# Shaping a minibinder for FadM

The target is the long-chain acyl-CoA thioesterase FadM from Pseudomonadota.

Target sequence: MSSITHHHSIAIEPSDIDFMGHVNNANYLTWVQDAVVAHWQKFAPSEAVAAHLWVALKHEITYRKPAFLEDDVIAEVLLEKVHGARAFYSTVIRRGEEVLAEVQSSWCCIDADTLRPTRLAKDIVARFLGSKD

Starting binder sequence: SSFEEKLRRLRELAREVVRELERQGERPVEERLRIVRLSENLFMVTIYIRLRSKKPGTETVVLIKAVLRRESSQ

Modelled complex:
């Protein structure tokens, strides 16, 4: 049993295109954040989604190729592990079989009311990581 | 807790992460805080800090986006 990759389709808007004619690199991180949040919302119970906020603590992003307005771009997220309040994600941004960027991220699970780090219950962690084969 | 308290905690979290990255040799090169009103009592807060990574071709970013509610004073 292992985590599965979650695919998140990206909508590119003309306002995302910079003067060089391609997507501004800063948008890649917005795409990553949207994809990770979507993964959490898809696999977590609704009450857990309401009670928790995820904060990106660190992204390491390697830019490989530019994205263009006409591209069909997908963010593929994979949850690598959870340790306490932290989740570690790998994200590949691609156009078809071409890799546009690779991202390694650490995230912190936050209580939505207090904004303090909080551990996820064991059953939620199991649902989120290893029970999705 | 109040909007101001929640904002302070988010900024504190970001600073703690940046301090750890600085100990690892990364250097902050850009910082932005944006607060955008979404509705009468809802605000989107974005904290963005970009650091010069030691790895070639790689950027390190601390990015926090949160929607915070500010209650009216009535």
């Amino acid at each position: 049993m292992s985590s599965i990759t979650h695919h998140h389709s990206i909508a590119i808007e003309p306002s995302d295109i910079d003067f060089m004619g391609h997507v501004n690199n800063a948008n890649y991180l917005t795409w990553v954040q949207d994809a990770v949040v979507a993964h959490w919302q898809k696999f977590a119970p609704s009450e857990a989604v309401a009670a928790h906020l995820w904060v990106a603590l660190k992204h390491e992003i390697t830019y490989r190729k530019p994205a263009f307005l006409e591209d069909d771009v997908i963010a593929e997220v994979l949850l690598e592990k959870v340790h306490g309040a932290r989740a570690f994600y790998s994200t590949v941004i691609r156009r078809g079989e071409e890799v546009l960027a690779e991202v390694q991220s650490s995230w912190c699970c936050i209580d939505a009311d207090t904004l303090r780090p909080t551990r996820l219950a064991k059953d939620i962690v199991a649902r989120f990581l290893g029970s999705k084969d | 807790s109040s909007f101001e308290e929640k904002l302070r905690r988010l900024r504190e979290l970001a600073r703690e992460v940046v301090r750890e990255l600085e100990r690892q040799g990364e250097r902050p090169v850009e910082e932005r805080l944006r607060i955008v009103r979404l509705s009468e009592n809802l605000f989107m807060v974005t904290i963005y800090i970009r650091l010069r990574s030691k790895k070639p071709g790689t950027e390190t970013v601390v990015l926090i986006k949160a929607v915070l509610r500010r209650e009216s004073s009535q």

All structures are computed rather than measured, and each mutation's effect is inferred from the modelled interface.

## The binder's first helix and third strand

Could you check whether p.Leu10Ile/p.Glu26Asp gives FadM a stronger partner than the starting design?

Prediction: No, a weaker one, so the start remains the working design. Binder Leu10, in the first helix, rests against target Leu115, while the binder's loop residue Glu26 grazes target Lys58. The variant cannot be placed reliably, and neither mutation can be singled out.

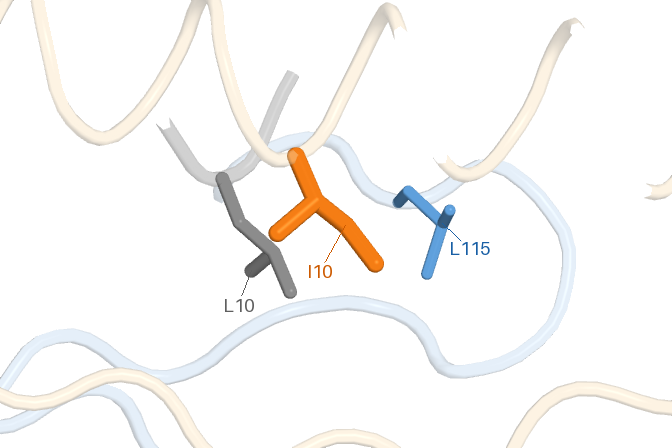
The p.Leu10Ile site, with the old side chain in gray, the new one in orange and target Leu115 in blue. Each close-up shows one of several predicted models, with close polar atoms joined by dashes; some don't hold up in repeat predictions, and the text doesn't count them.

True or false: p.Leu10Ile/p.Leu13Ala/p.Glu26Asp makes a weaker binder?

Prediction: True, it becomes weaker and is set aside. Alanine trims a helix side chain that lay against target Ile110, and no dependable pose emerges. The other two mutations already lose ground without it, so its own effect is unknown.

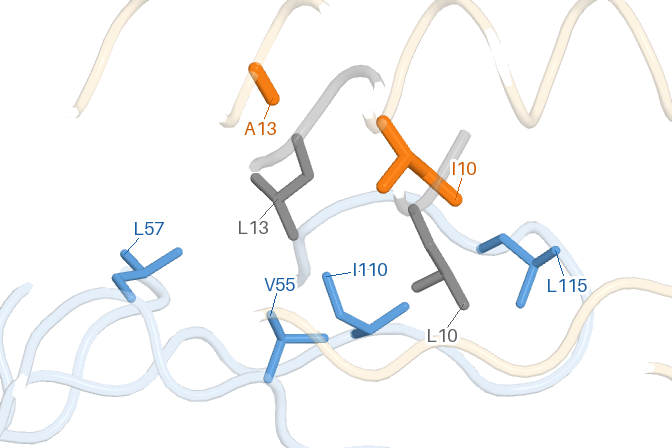
The p.Leu13Ala/p.Leu10Ile sites with target Val55, Leu57, Ile110 and Leu115.

Does the p.Glu59Val/p.Thr60Ser variant bind more tightly than the working design?

Prediction: No, about as tightly, and it is not kept. In the binder's third strand, Val59 gives up glutamate's hydrogen bond to target Tyr63 but still leans on that residue. Binder Ser60 only brushes target Lys58 and His59, whereas threonine nestled against Lys58. The hydrogen bond appears dispensable.

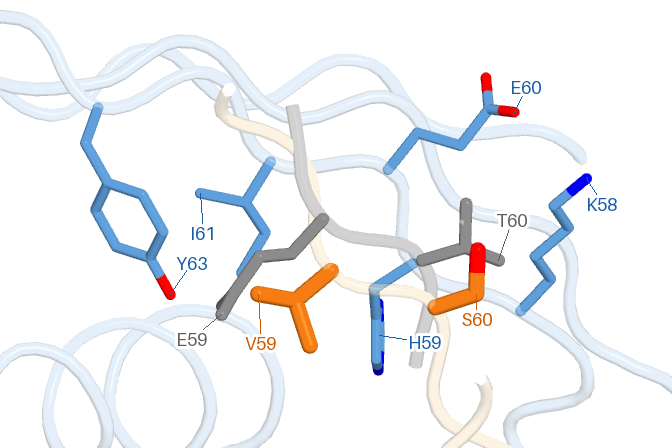
The p.Glu59Val/p.Thr60Ser sites with target Lys58, His59 and Tyr63.

If we swap in p.Val61Gln/p.Ile64Phe, does the binder hold on any differently?

Prediction: Yes, its hold weakens, and the pair is dropped. Binder strand residues Val61 and Ile64 meet target Leu29 and Val55, respectively. Added polarity or bulk may disturb these hydrophobic contacts, but the variant's placement is too uncertain to tell.

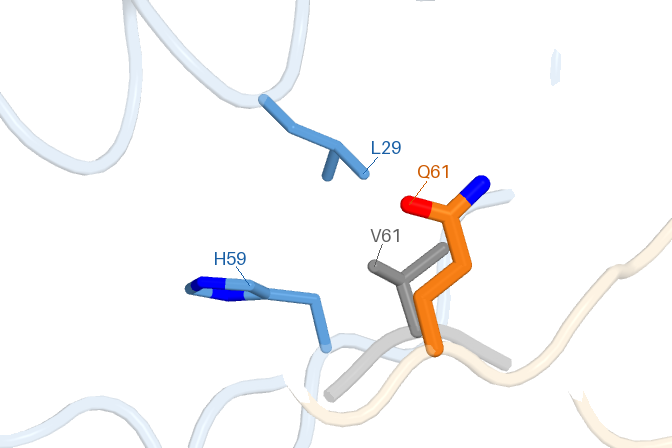
The p.Val61Gln site with target Leu29 and His59.

Is p.Lys6Phe/p.Glu59Lys a good or bad idea for binding?

Prediction: A bad idea, as binding drops; neither is kept. The binder's helix residue Lys6 skims target Ala112, Asp113 and Leu115, and its Glu59 engages target Tyr63. Without a trustworthy pose for the variant, the cause stays open.

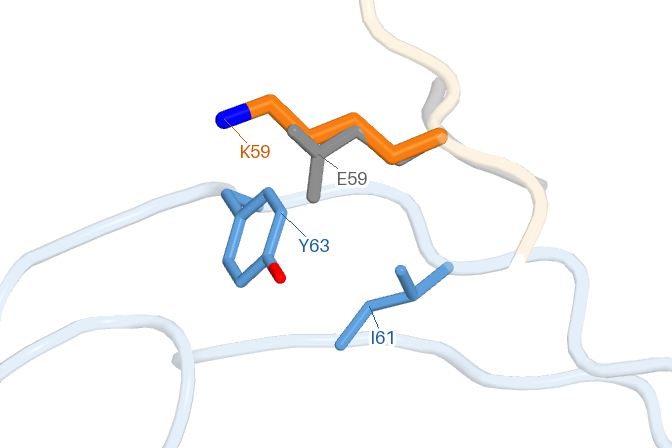
The p.Glu59Lys site with target Ile61 and Tyr63.

Does p.Leu13Tyr give FadM a stronger partner than the working design?

Prediction: No, a weaker one, so leucine stays. The larger, more polar tyrosine may fit poorly where leucine meets target Ile110, although no reliable structure shows this.

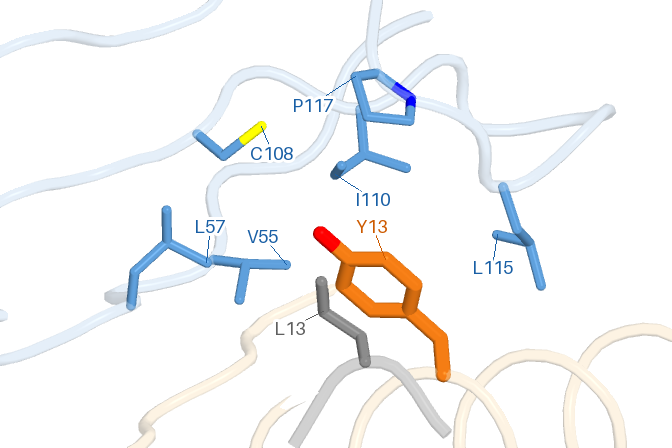
The p.Leu13Tyr site with target Leu57, Cys108, Ile110 and Leu115.

True or false: p.Gln24Asp/p.Lys65Thr weakens binding?

Prediction: True, and both are discarded. The binder's Gln24, in the helix, has no lasting target contact, and its Lys65, in the strand, just reaches target Thr30 and Gln33. These sparse contacts do not explain the loss, and the variant's pose is uncertain.

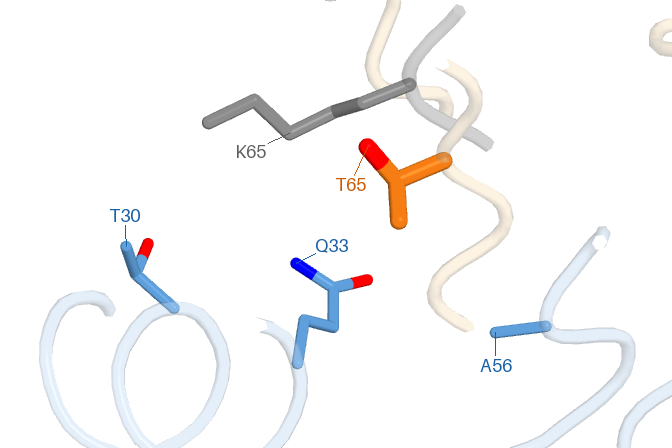
The p.Lys65Thr site with target Thr30, Gln33 and Ala56.

## The ends of the third strand

Does the p.Val67Pro variant bind more tightly than the working design?

Prediction: Yes, more tightly, and it becomes the working design. Binder Val67 has no consistent partner, whereas Pro67 settles against target Leu53. Proline often disrupts strands, but near this strand's end its rigid ring may position a useful hydrophobic contact.

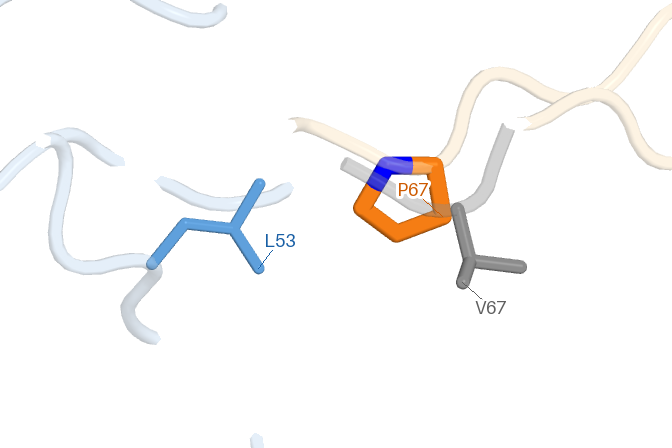
The p.Val67Pro site with target Leu53.

With p.Glu59Asn swapped in, does the binder's grip change?

Prediction: Yes, it loosens, so glutamate stays. Asparagine keeps the backbone hydrogen bond with target Ile61 but loses both the hydrogen bond and the packing with target Tyr63. Valine preserved that packing and was tolerated in an earlier round, suggesting that packing matters more.

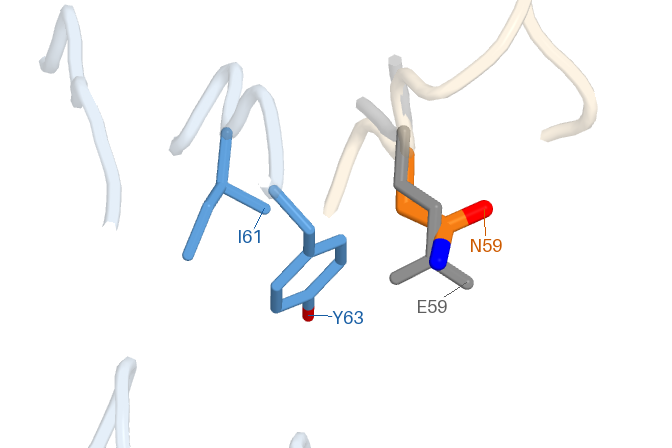
The p.Glu59Asn site with target Ile61 and Tyr63.

## The central strand, the helix and the adjoining loop

What about p.Arg9Asn/p.Val62Thr/p.Leu63Trp: good or bad for binding?

Prediction: Good, affinity rises, and all three are carried forward. In the binder's helix, Asn9 removes a positive charge beside target Arg116 and hydrogen-bonds to that arginine and the backbone of target Thr114. Binder Thr62 keeps valine's contact with target Leu57 and adds a hydrogen bond to its backbone.

Binder Trp63 retains backbone pairing with target Ala56 and extends leucine's reach from target Gln33 to Leu29 and Thr30 as well. Salt bridges also appear from binder Lys6 to target Asp113 and from binder Glu20 to target Arg86. Each mutation could help, but none is isolated.

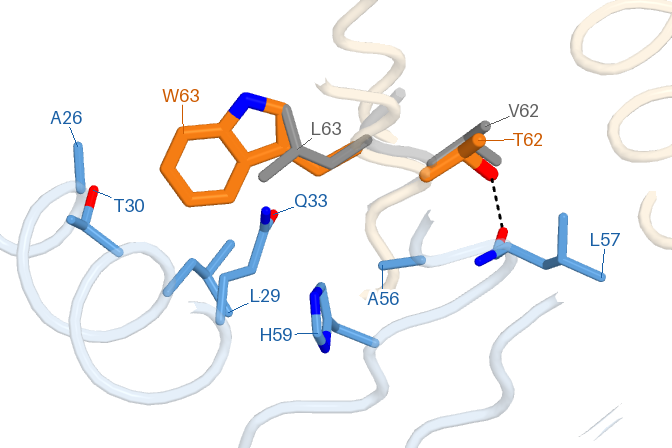
The p.Leu63Trp/p.Val62Thr sites with target Leu29, Thr30, Gln33, Ala56 and Leu57.

Could you check whether p.Glu26Tyr gives FadM a stronger partner?

Prediction: Yes, a stronger one, and it joins the working design. Where glutamate now has no stable contact, tyrosine lies against target Lys58 and hydrogen-bonds to it and to target Glu60. That glutamate also gains a hydrogen bond from binder Thr60 while losing its salt bridge with binder Lys55. A ring tipped with a hydroxyl seems to suit this charged pair.

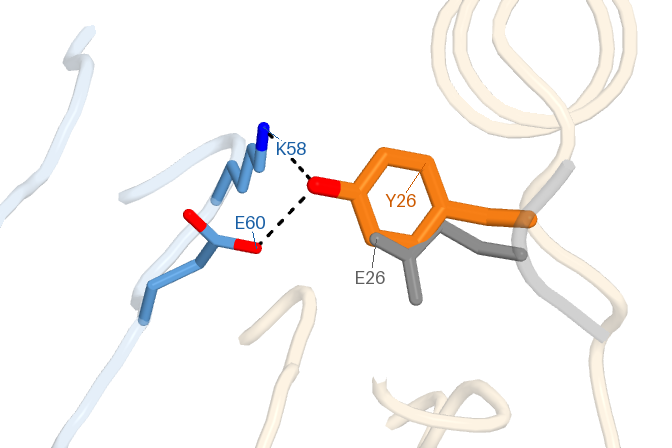
The p.Glu26Tyr site with target Lys58 and Glu60.

True or false: p.Ile64Val makes a weaker binder?

Prediction: True, so isoleucine stays. Both side chains sit against target Val55, leaving no obvious explanation in the contacts. Valine, a carbon smaller, may fill the space less completely.

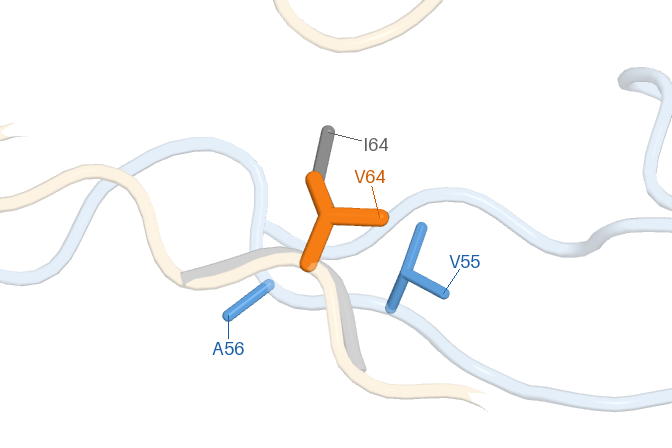
The p.Ile64Val site with target Val55 and Ala56.

Does p.Thr60Gln tighten binding relative to the working design?

Prediction: No, binding is far weaker, and threonine remains. Glutamine still contacts target Lys58 and hydrogen-bonds to target Glu60, now pressing against it too. However, hydrogen bonds vanish between binder Tyr26 and target Glu60 and between binder Thr58 and target Thr62, even as binder Lys55 regains its salt bridge. Since serine was tolerated earlier, the longer side chain may be crowding its neighbours.

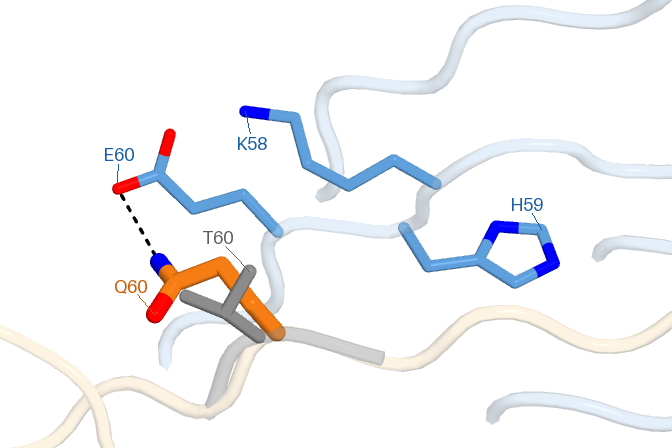
The p.Thr60Gln site with target Lys58, His59 and Glu60.

If we swap in p.Tyr26Glu/p.Trp63Val/p.Pro67Val, does the binder hold on differently?

Prediction: Yes, its hold is much weaker, and the working design stands. Binder Glu26 trades tyrosine's contacts for a salt bridge with target Lys58. Binder Val63 touches target Leu29 and Gln33 but misses Thr30, binder Val67 leaves target Leu53, and binder Lys6 releases target Asp113. These losses probably add up, in unknown shares.

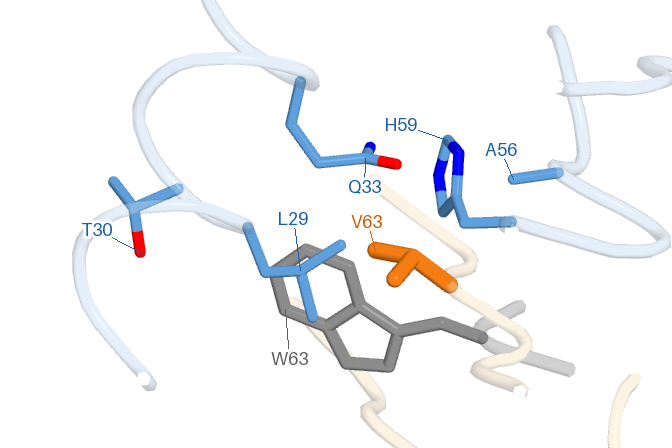
The p.Trp63Val site with target Leu29, Thr30 and Gln33.

Is p.Val17Ala/p.Leu51Phe a good or bad idea for binding?

Prediction: A good idea, as affinity rises; both are kept. The binder's helix residue Ala17 touches target Leu57 as valine did, while its second-strand position 51 has no persistent target contact before or after. Binder Ile64 now also reaches target Leu57, and binder Val61 shifts from target Leu29 to His59. Subtle repacking may explain the gain, but neither mutation can claim it alone.

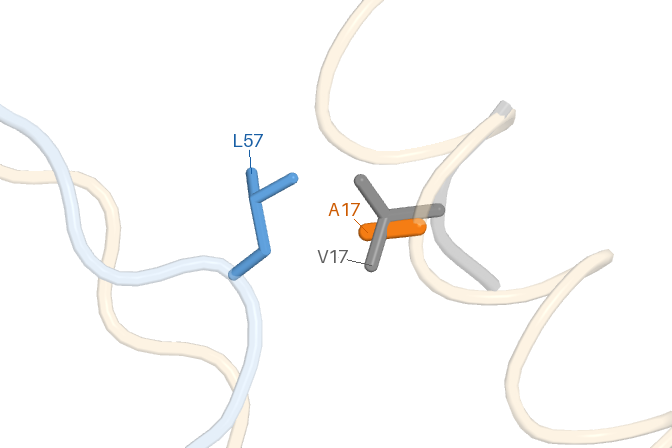
The p.Val17Ala site with target Leu57.

Does p.Ser1Gln/p.Leu21Ile give FadM a stronger partner?

Prediction: No, an equivalent one, which is not adopted. Gln1, at the binder's tip, gains contact with target Thr114, and Ile21 in its helix meets target Lys58 as leucine did. That lysine swaps a hydrogen bond with binder Tyr26 for one with binder Gln24, perhaps an even trade.

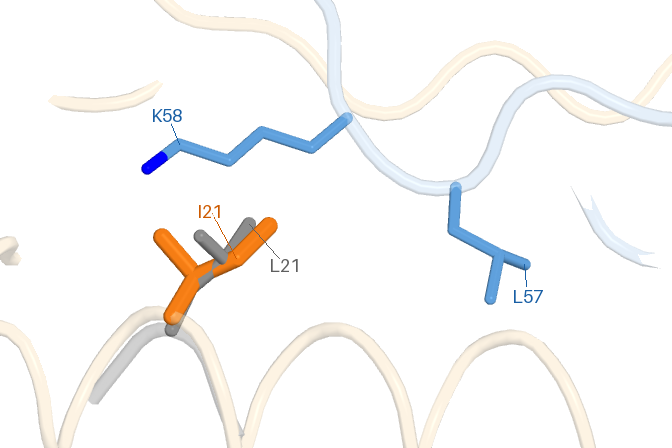
The p.Leu21Ile site with target Leu57 and Lys58.

## The whole interface

The best design carries p.Arg9Asn/p.Val17Ala/p.Glu26Tyr/p.Leu51Phe/p.Val62Thr/p.Leu63Trp/p.Val67Pro. It is predicted to bind far better than the start, with a confidently modelled interface.

Final binder sequence: SSFEEKLRNLRELAREAVRELERQGYRPVEERLRIVRLSENLFMVTIYIRFRSKKPGTETVTWIKAPLRRESSQ

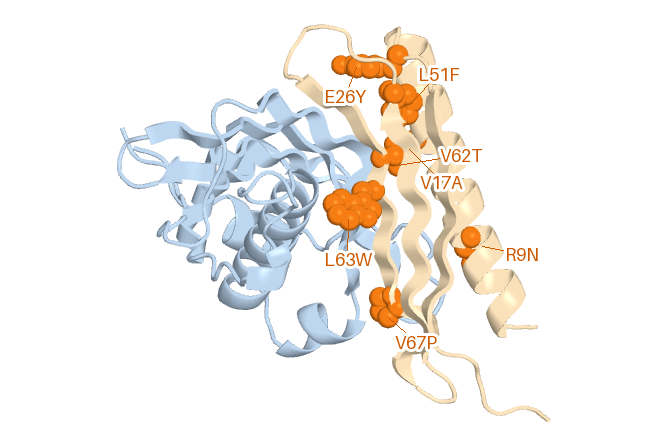
The final complex, with FadM pale blue, the binder pale orange and side chains that differ from the start as orange spheres.

The predictions favor a binder strand that pairs with FadM's backbone from Ala56 to Tyr63. Along the binder's strand, they favor a side chain at 59 that covers target Tyr63, a small hydroxyl-bearing one at 60, isoleucine at 64 against target Val55, and proline at 67 against target Leu53. In the binder's loop, they favor tyrosine at 26 across target Lys58 and Glu60.

Neutral, polar Asn9, hydrogen-bonding Thr62 and broad, aromatic Trp63 are supported only as a group in the binder, as are its Ala17 and Phe51. Its helix also retains leucines at 10 and 13 for hydrophobic contact, with Lys6 and Glu20 for salt bridges. The predictions argue against giving the binder tyrosine at 13, asparagine at 59, valine at 64 and, above all, glutamine at 60.